The only cysteine of the PhiH1 repressor-like protein marks the site considered here, where helices, a strand and loops present a mix of charged and nonpolar side chains. This protein is the target, and the binder is a nanobody of 116 residues. Every structure and outcome below is a computed prediction, and none comes from an assay.

The target sequence: MSTTAARETKMRRDADWMRQPTDDRILEVLREEGNMTPRAVSREGEYPRVDATRDYAGGRLRELCRYGLVERVDRGLYRLTDDGRAYLDEELDASELDPVSTDNS

The starting nanobody: QLQLVESGGGLVQAGGSLRLSCTASGSNHGMGWFRQGPGKEREFVAYILPYTGSTYYADSVKGRFTISRDNAKNTLYLQMNSLKSEDTAVYYCAALLGPYSEDGVWGKGTRVTVSS

The two are predicted to dock like this:
């Protein structure tokens, strides 16, 4: 791959824990359209944005929260964090992030 | 398994300062502090994002408390200045799903007592 072609096709630095293209698309929607519910981003929304079921999109949103790219701001309402913005801007290497465990009991 | 170890709690006079520390074993995730005062429910204090280091604070501590992180030492700090009697609490370090979230892994807590 040529240097010019690689620069023109520069890709985000994703990680094995991510599920592409769904995760990138969710993050882009949050950046472009603001705070969203799983339903709103999914095929079940009024203006479908991501080719995924509501349940699958919800699961991906929770996983993105565990790694800090997304945050929950209310029941079922999600927002892109500054780290999520950094990932989309190719500044953050998602493979360097660790997930938060949700329950140790 | 993630382990969180707080330290730095103690007795301090009102108007004084104290720095809490929390060591997390080899983790790069969002972290924060909560506290529980006598007879009160646990409340959010501060949170910091793992990469950009963007910070979030409860209104009651803004301007007085500063959360920070030393990634080289895997250590989270809470600098507490201008302490008041209402800051008396057990302070908990936590690895959290996000700001204001109580979902995550919690430390045992460190006690801070502010005397007048």
């Amino acid at each position: 791959m040529s240097t010019t072609a690689a620069r023109e096709t520069k890709m985000r630095r994703d990680a094995d824990w991510m599920r592409q293209p769904t995760d990138d698309r969710i993050l882009e929607v949050l950046r472009e359209e603001g705070n969203m519910t799983p339903r709103a981003v999914s095929r079940e929304g009024e203006y479908p944005r991501v080719d995924a079921t509501r349940d699958y999109a919800g699961g991906r949103l929770r996983e993105l929260c565990r790694y800090g790219l997304v945050e929950r701001v209310d029941r079922g309402l999600y927002r892109l964090t500054d780290d999520g913005r950094a990932y989309l801007d190719e500044e953050l290497d998602a493979s360097e992030l660790d997930p938060v465990s949700t329950d140790n009991s | 398994q993630l382990q969180l170890v707080e330290s730095g709690g103690g007795l301090v006079q009102a108007g004084g300062s104290l720095r809490l520390s929390c060591t997390a074993s080899g983790s790069n995730h969002g972290m924060g502090w909560f506290r529980q005062g006598p007879g009160k429910e646990r409340e959010f204090v501060a949170y910091i994002l793992p990469y950009t280091g963007s910070t979030y604070y409860a209104d009651s501590v803004k301007g007085r408390f500063t959360i920070s992180r030393d990634n080289a030492k895997n250590t989270l700090y809470l600098q507490m200045n201008s302490l008041k009697s209402e800051d008396t609490a057990v302070y908990y370090c936590a690895a959290l799903l996000g700001p204001y979230s109580e979902d995550g892994v919690w430390g045992k807590g460190t006690r801070v007592t502010v005397s007048s």

Residues are numbered sequentially along each chain, not by an antibody scheme. Each mutant is compared with the parent, meaning the best design so far.

Predicted affinity following S27P/L96N turns out lower. Neither the parent nor the mutant can be placed reliably on the target, so there are no contacts to compare. Proline restricts the backbone of the binder's first binding loop, CDR1, while asparagine adds polarity at the base of the third, CDR3. Either could be responsible.

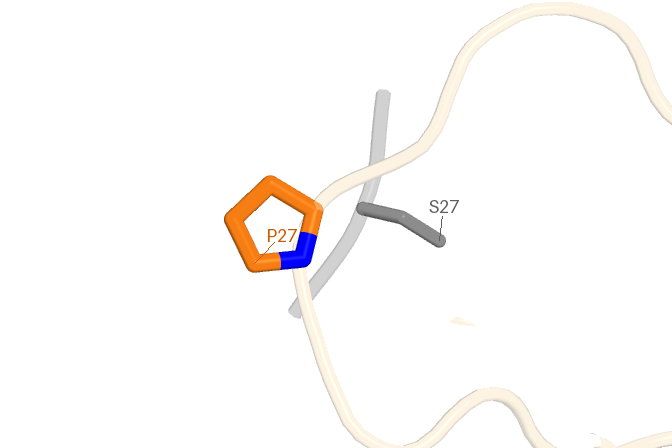
S27P, with the parent laid onto the mutant's pose, has the old side chain in gray and the new in orange; target residues, blue in close-ups, are too distant to appear. Only one of the repeated predictions is pictured each time, with dashes for its possible hydrogen bonds; the text goes by what most predictions agree on, which may be fewer bonds.

The complex bearing L96Y is likely looser than the parent's. Its binding geometry is again uncertain, but an aromatic ring may be too bulky for the base of CDR3.

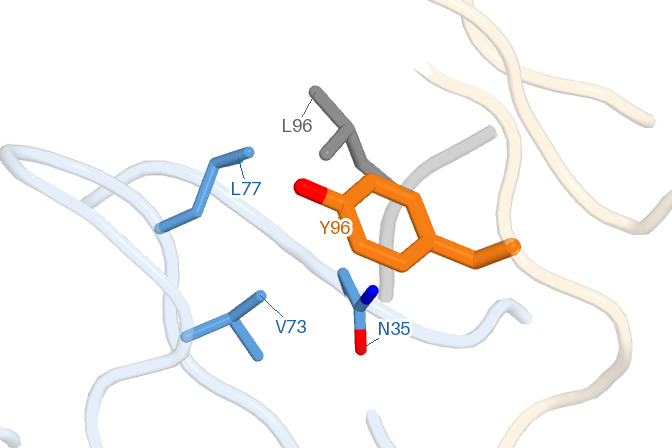
L96Y with target Asn35, Val73 and Leu77, the parent laid onto the mutant's pose.

Carrying N28S/G104Y, the binder is predicted to interact more weakly than the parent. One swap shortens a polar CDR1 side chain, and the other puts a large ring in place of a flexible CDR3 glycine. No dependable contacts explain the loss.

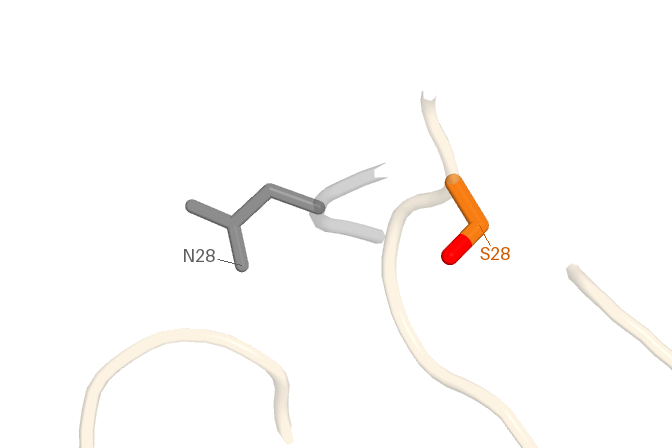
N28S, the parent laid onto the mutant's pose, with no target residue near enough to draw.

Versus the parent, L96I/G104S is probably the weaker binder. Isoleucine branches closer to the backbone than leucine, and serine allows fewer conformations than glycine. CDR3 might change shape as a result, though the modelled complex is too uncertain to tell.

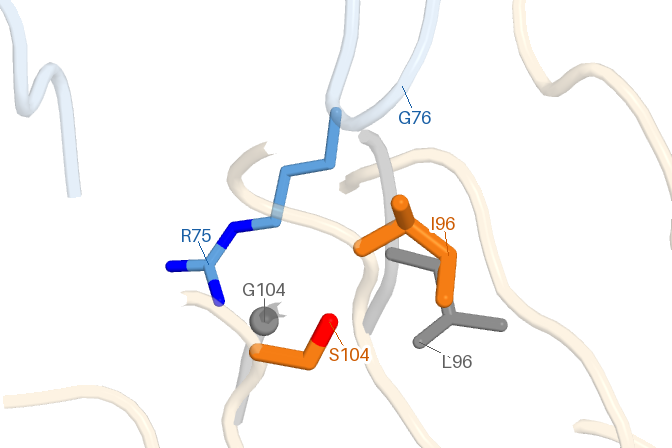
L96I/G104S with target Arg75 and Gly76, the parent laid onto the mutant's pose.

Computed affinity after P50R/Y51F comes out lower. In the binder's CDR2, a rigid proline gives way to a long, positive side chain, and its neighbour loses a hydroxyl. Lost rigidity or a lost hydrogen bond could matter, but neither design has a settled orientation to confirm this.

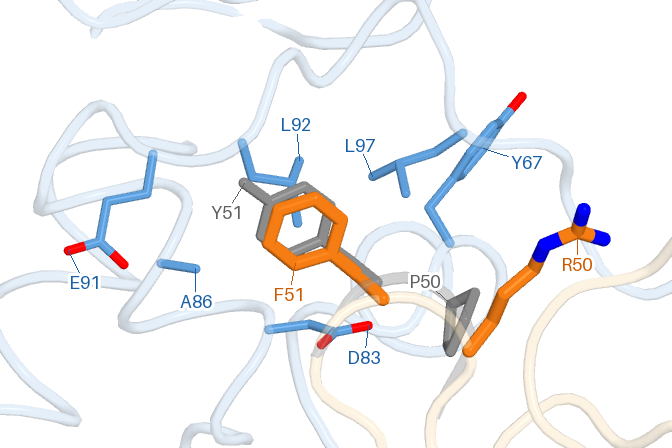
P50R/Y51F with target Tyr67, Asp83, Ala86, Glu91, Leu92 and Leu97.

With A95F/L96V, the complex is likely less tight than the parent's. The contacts remain unresolved. Phenylalanine needs far more room than alanine and might crowd the start of CDR3, although its effect cannot be separated from that of the valine.

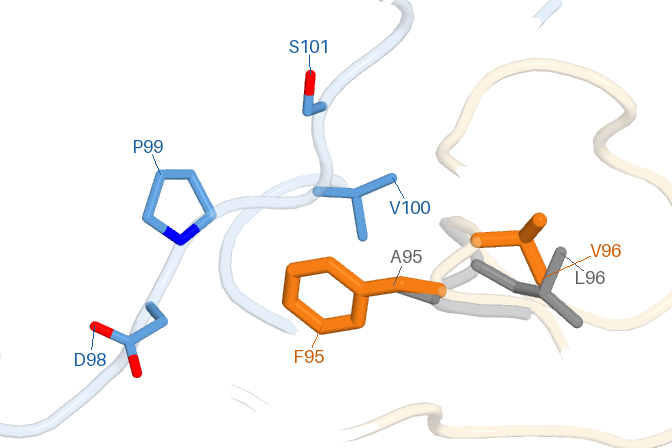
A95F/L96V with target Asp98, Pro99, Val100 and Ser101.

The binder carrying G30R is expected to hold the target more weakly than the parent does. Although the site has many acidic residues, adding a positive charge here does not help. With no trustworthy placement, one can only suggest that CDR1 needs glycine's small size or backbone freedom.

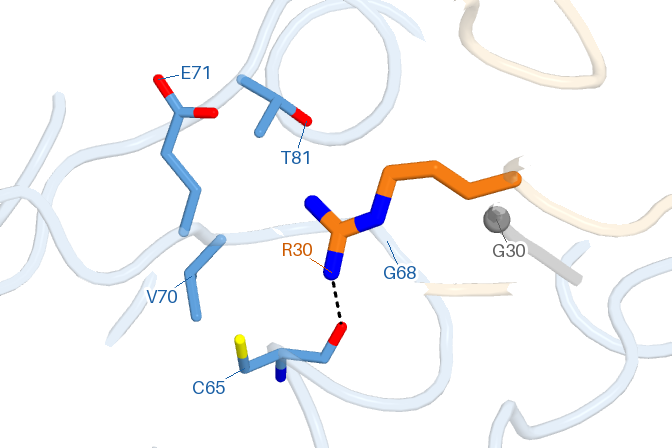
G30R with target Cys65, Gly68, Val70, Glu71 and Thr81.

Against the parent, N28S/P99R is probably the poorer binder. Both mutants with serine at binder position 28 thus lose ground, but each has a second swap, here the loss of a proline that may shape CDR3. The contacts are too doubtful to assign blame.

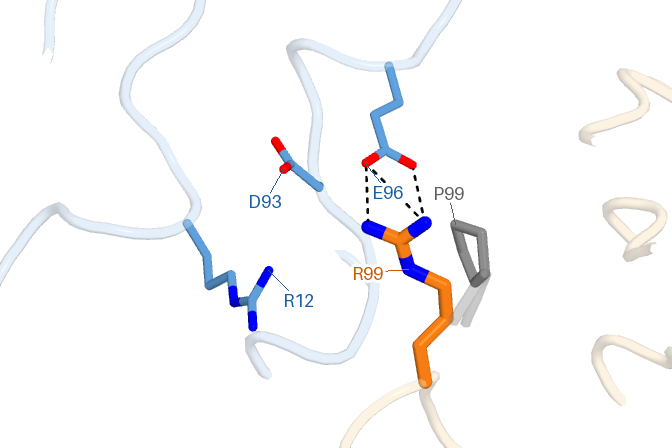
P99R with target Arg12, Asp93 and Glu96, the parent laid onto the mutant's pose.

Modelled affinity falls with L97K. Neither complex is well defined, so only general chemistry is available: if the binder's Leu97 lies against a nonpolar surface, a charged lysine would be costly to bury in its place.

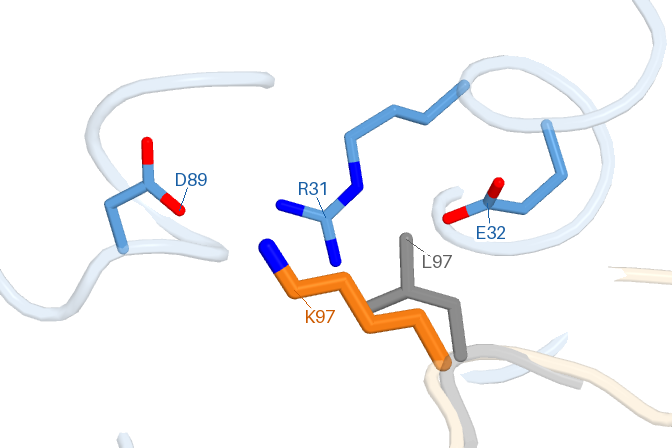
L97K with target Arg31, Glu32 and Asp89, the parent laid onto the mutant's pose.

The N28F complex is likely looser than the parent's. Phenylalanine is larger than asparagine and lacks its hydrogen-bonding amide. This single swap suggests that one of those properties matters in CDR1, though no reliable geometry shows which.

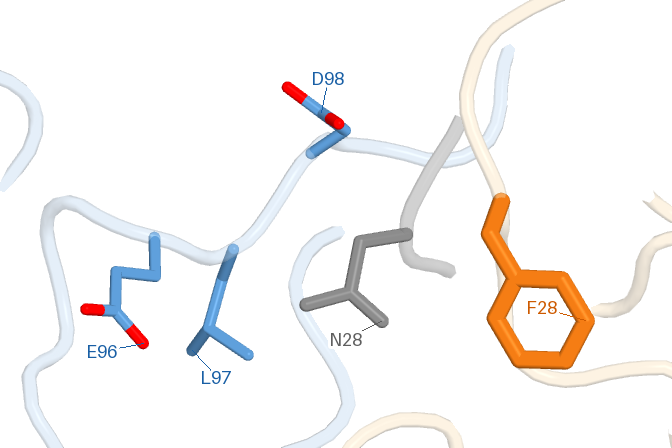
N28F with target Glu96, Leu97 and Asp98.

Carrying L96T, the binder forms a far stronger predicted interaction, and this mutant becomes the parent. The nanobody now takes a credible position on the target, yet its Thr96 only grazes target Val100, so direct contact does not explain the gain. A small, branched side chain with a hydroxyl may help set the shape of CDR3. Leucine, tyrosine, asparagine, isoleucine and valine each lack part of that combination, although the last three appear only alongside other swaps.

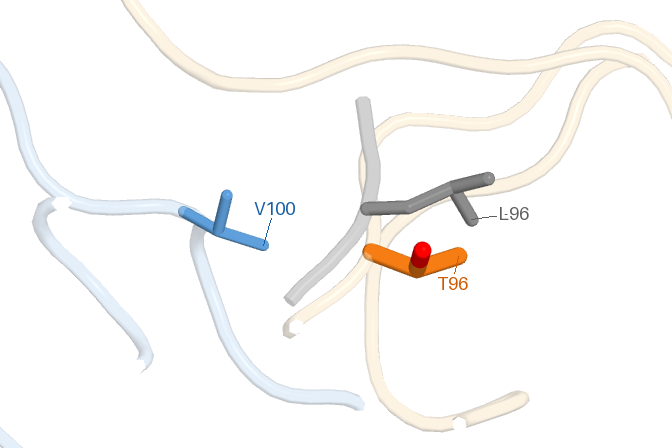
L96T with target Val100.

Versus this new parent, S54Y/P99N is probably a much weaker binder. In the parent, binder Ser54 rests against target Asp82 and hydrogen-bonds to it, while binder Pro99 just brushes target Glu71. The mutant has no clear docking position. Tyrosine may be too long to reproduce serine's close bond, or CDR3 may slacken without proline.

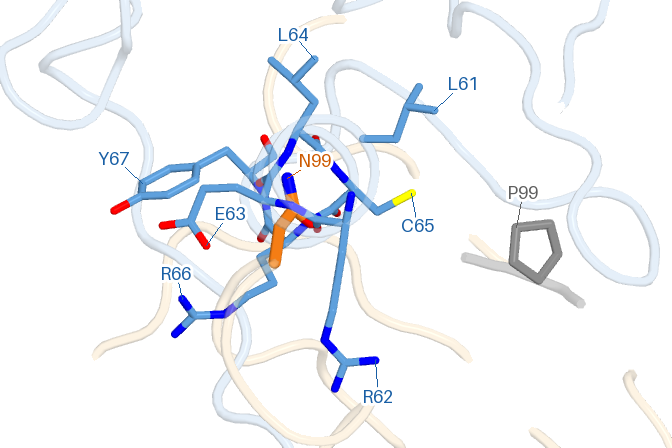
P99N with target Leu61 through Tyr67, the mutant laid onto the parent's pose.

Predicted affinity following S27R/L49K is far lower. The parent's Ser27 makes only glancing contact with target Asp98, but its Leu49 lies against target Thr81, Asp82 and Asp83. The mutant cannot be placed with confidence. Two positive side chains near aspartates look attractive on paper, but exposed salt bridges often yield little, and they may not repay the loss of leucine's fit.

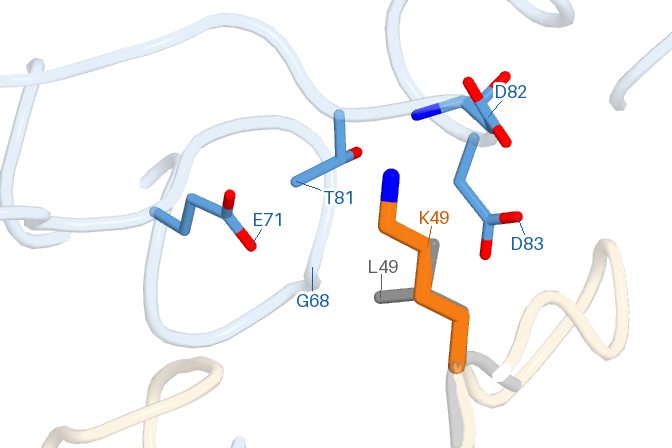
L49K with target Gly68, Glu71, Thr81, Asp82 and Asp83, the mutant laid onto the parent's pose.

The complex bearing N28T/D103A is likely much looser than the parent's. Before the swaps, binder Asn28 hydrogen-bonds through its side chain to the backbone of target Glu96, and through its own backbone to target Asp98. Binder Asp103 forms a salt bridge with target Arg62. Afterwards, no dependable arrangement remains. Alanine cannot keep the salt bridge and threonine may not match the amide's reach, so either swap could account for the drop.

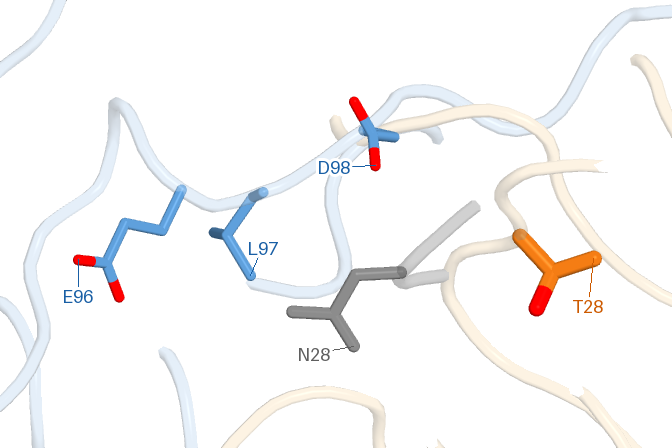
N28T with target Glu96, Leu97 and Asp98, the mutant laid onto the parent's pose.

With H29V/D103E, the modelled interaction is stronger than the parent's, and both swaps are carried forward. Binder Val29 sits against target Asp98 and Val100, just as the histidine does. Binder Glu103 keeps the salt bridge to target Arg62 and adds contact with target Thr102. Glutamate's extra methylene may supply useful reach, and valine may better suit its nonpolar neighbour, but neither swap is tested alone.

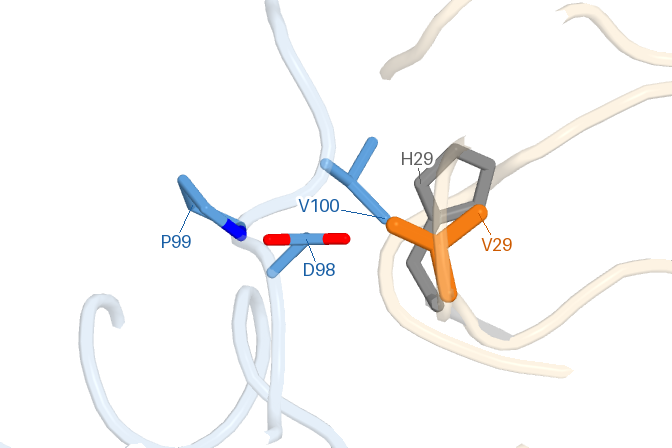
H29V with target Asp98, Pro99 and Val100.

Compared with that parent, S27M/N28D probably binds far more weakly. Binder Ser27 only skims target Asp98, whereas Asn28 makes its hydrogen bonds to target Glu96 and Asp98; the mutant's contacts are unresolved. Aspartate resembles asparagine in shape, but its side chain lacks the hydrogen-bond donor and brings negative charge to an acidic loop. A need for the amide would fit the serine, threonine and phenylalanine mutants too, though methionine may share the blame here.

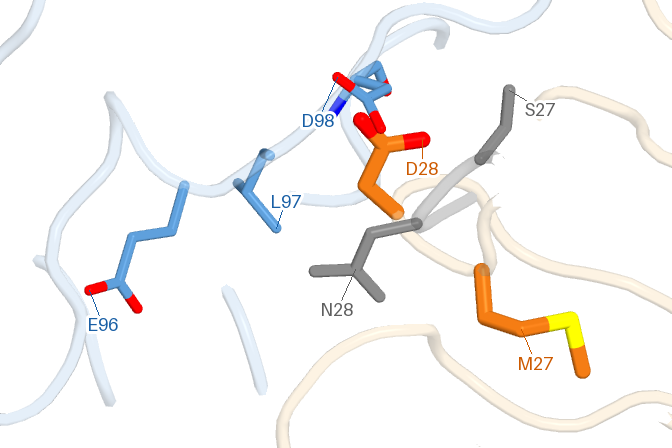
S27M/N28D with target Glu96, Leu97 and Asp98, the mutant laid onto the parent's pose.

The best design of the series is H29V/L96T/D103E. It is predicted to bind far better than the start, and its modelled interface is moderately confident.

Its sequence: QLQLVESGGGLVQAGGSLRLSCTASGSNVGMGWFRQGPGKEREFVAYILPYTGSTYYADSVKGRFTISRDNAKNTLYLQMNSLKSEDTAVYYCAATLGPYSEEGVWGKGTRVTVSS

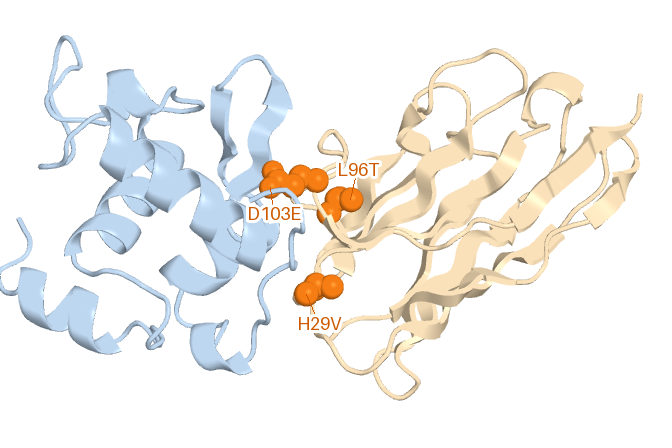
The whole final complex, with the target in pale blue, the binder in pale orange, and binder Val29, Thr96 and Glu103 as orange spheres.

The predictions favor a binder that meets this acidic site mostly with neutral hydrogen-bonding groups and close packing. In CDR1, that means asparagine at 28 to engage target Glu96 and Asp98, with valine at 29 against target Val100. In CDR2, Leu49 covers target Thr81 to Asp83, while the small hydroxyl residues Thr52 and Ser54 bond to target Asp83 and Asp82, respectively. Binder Pro50 meets target Leu97, Tyr51 lies against target Ala86, Glu91 and Leu92, and Tyr56 bonds to target Glu71. These CDR2 roles come from the model, and no single swap isolates them. In CDR3, the favored set is threonine at 96, probably for loop shape, leucine at 97 against target Cys65, Arg66 and Val100, and an acidic side chain at 103 to pair with target Arg62.

The predictions disfavor replacing the binder's Asn28, placing tyrosine at 96, or adding positive charge at 30 or 97. On the weaker evidence of paired swaps, they also argue against lysine at 49, a bulky ring at 54, and removing the prolines at 50 and 99.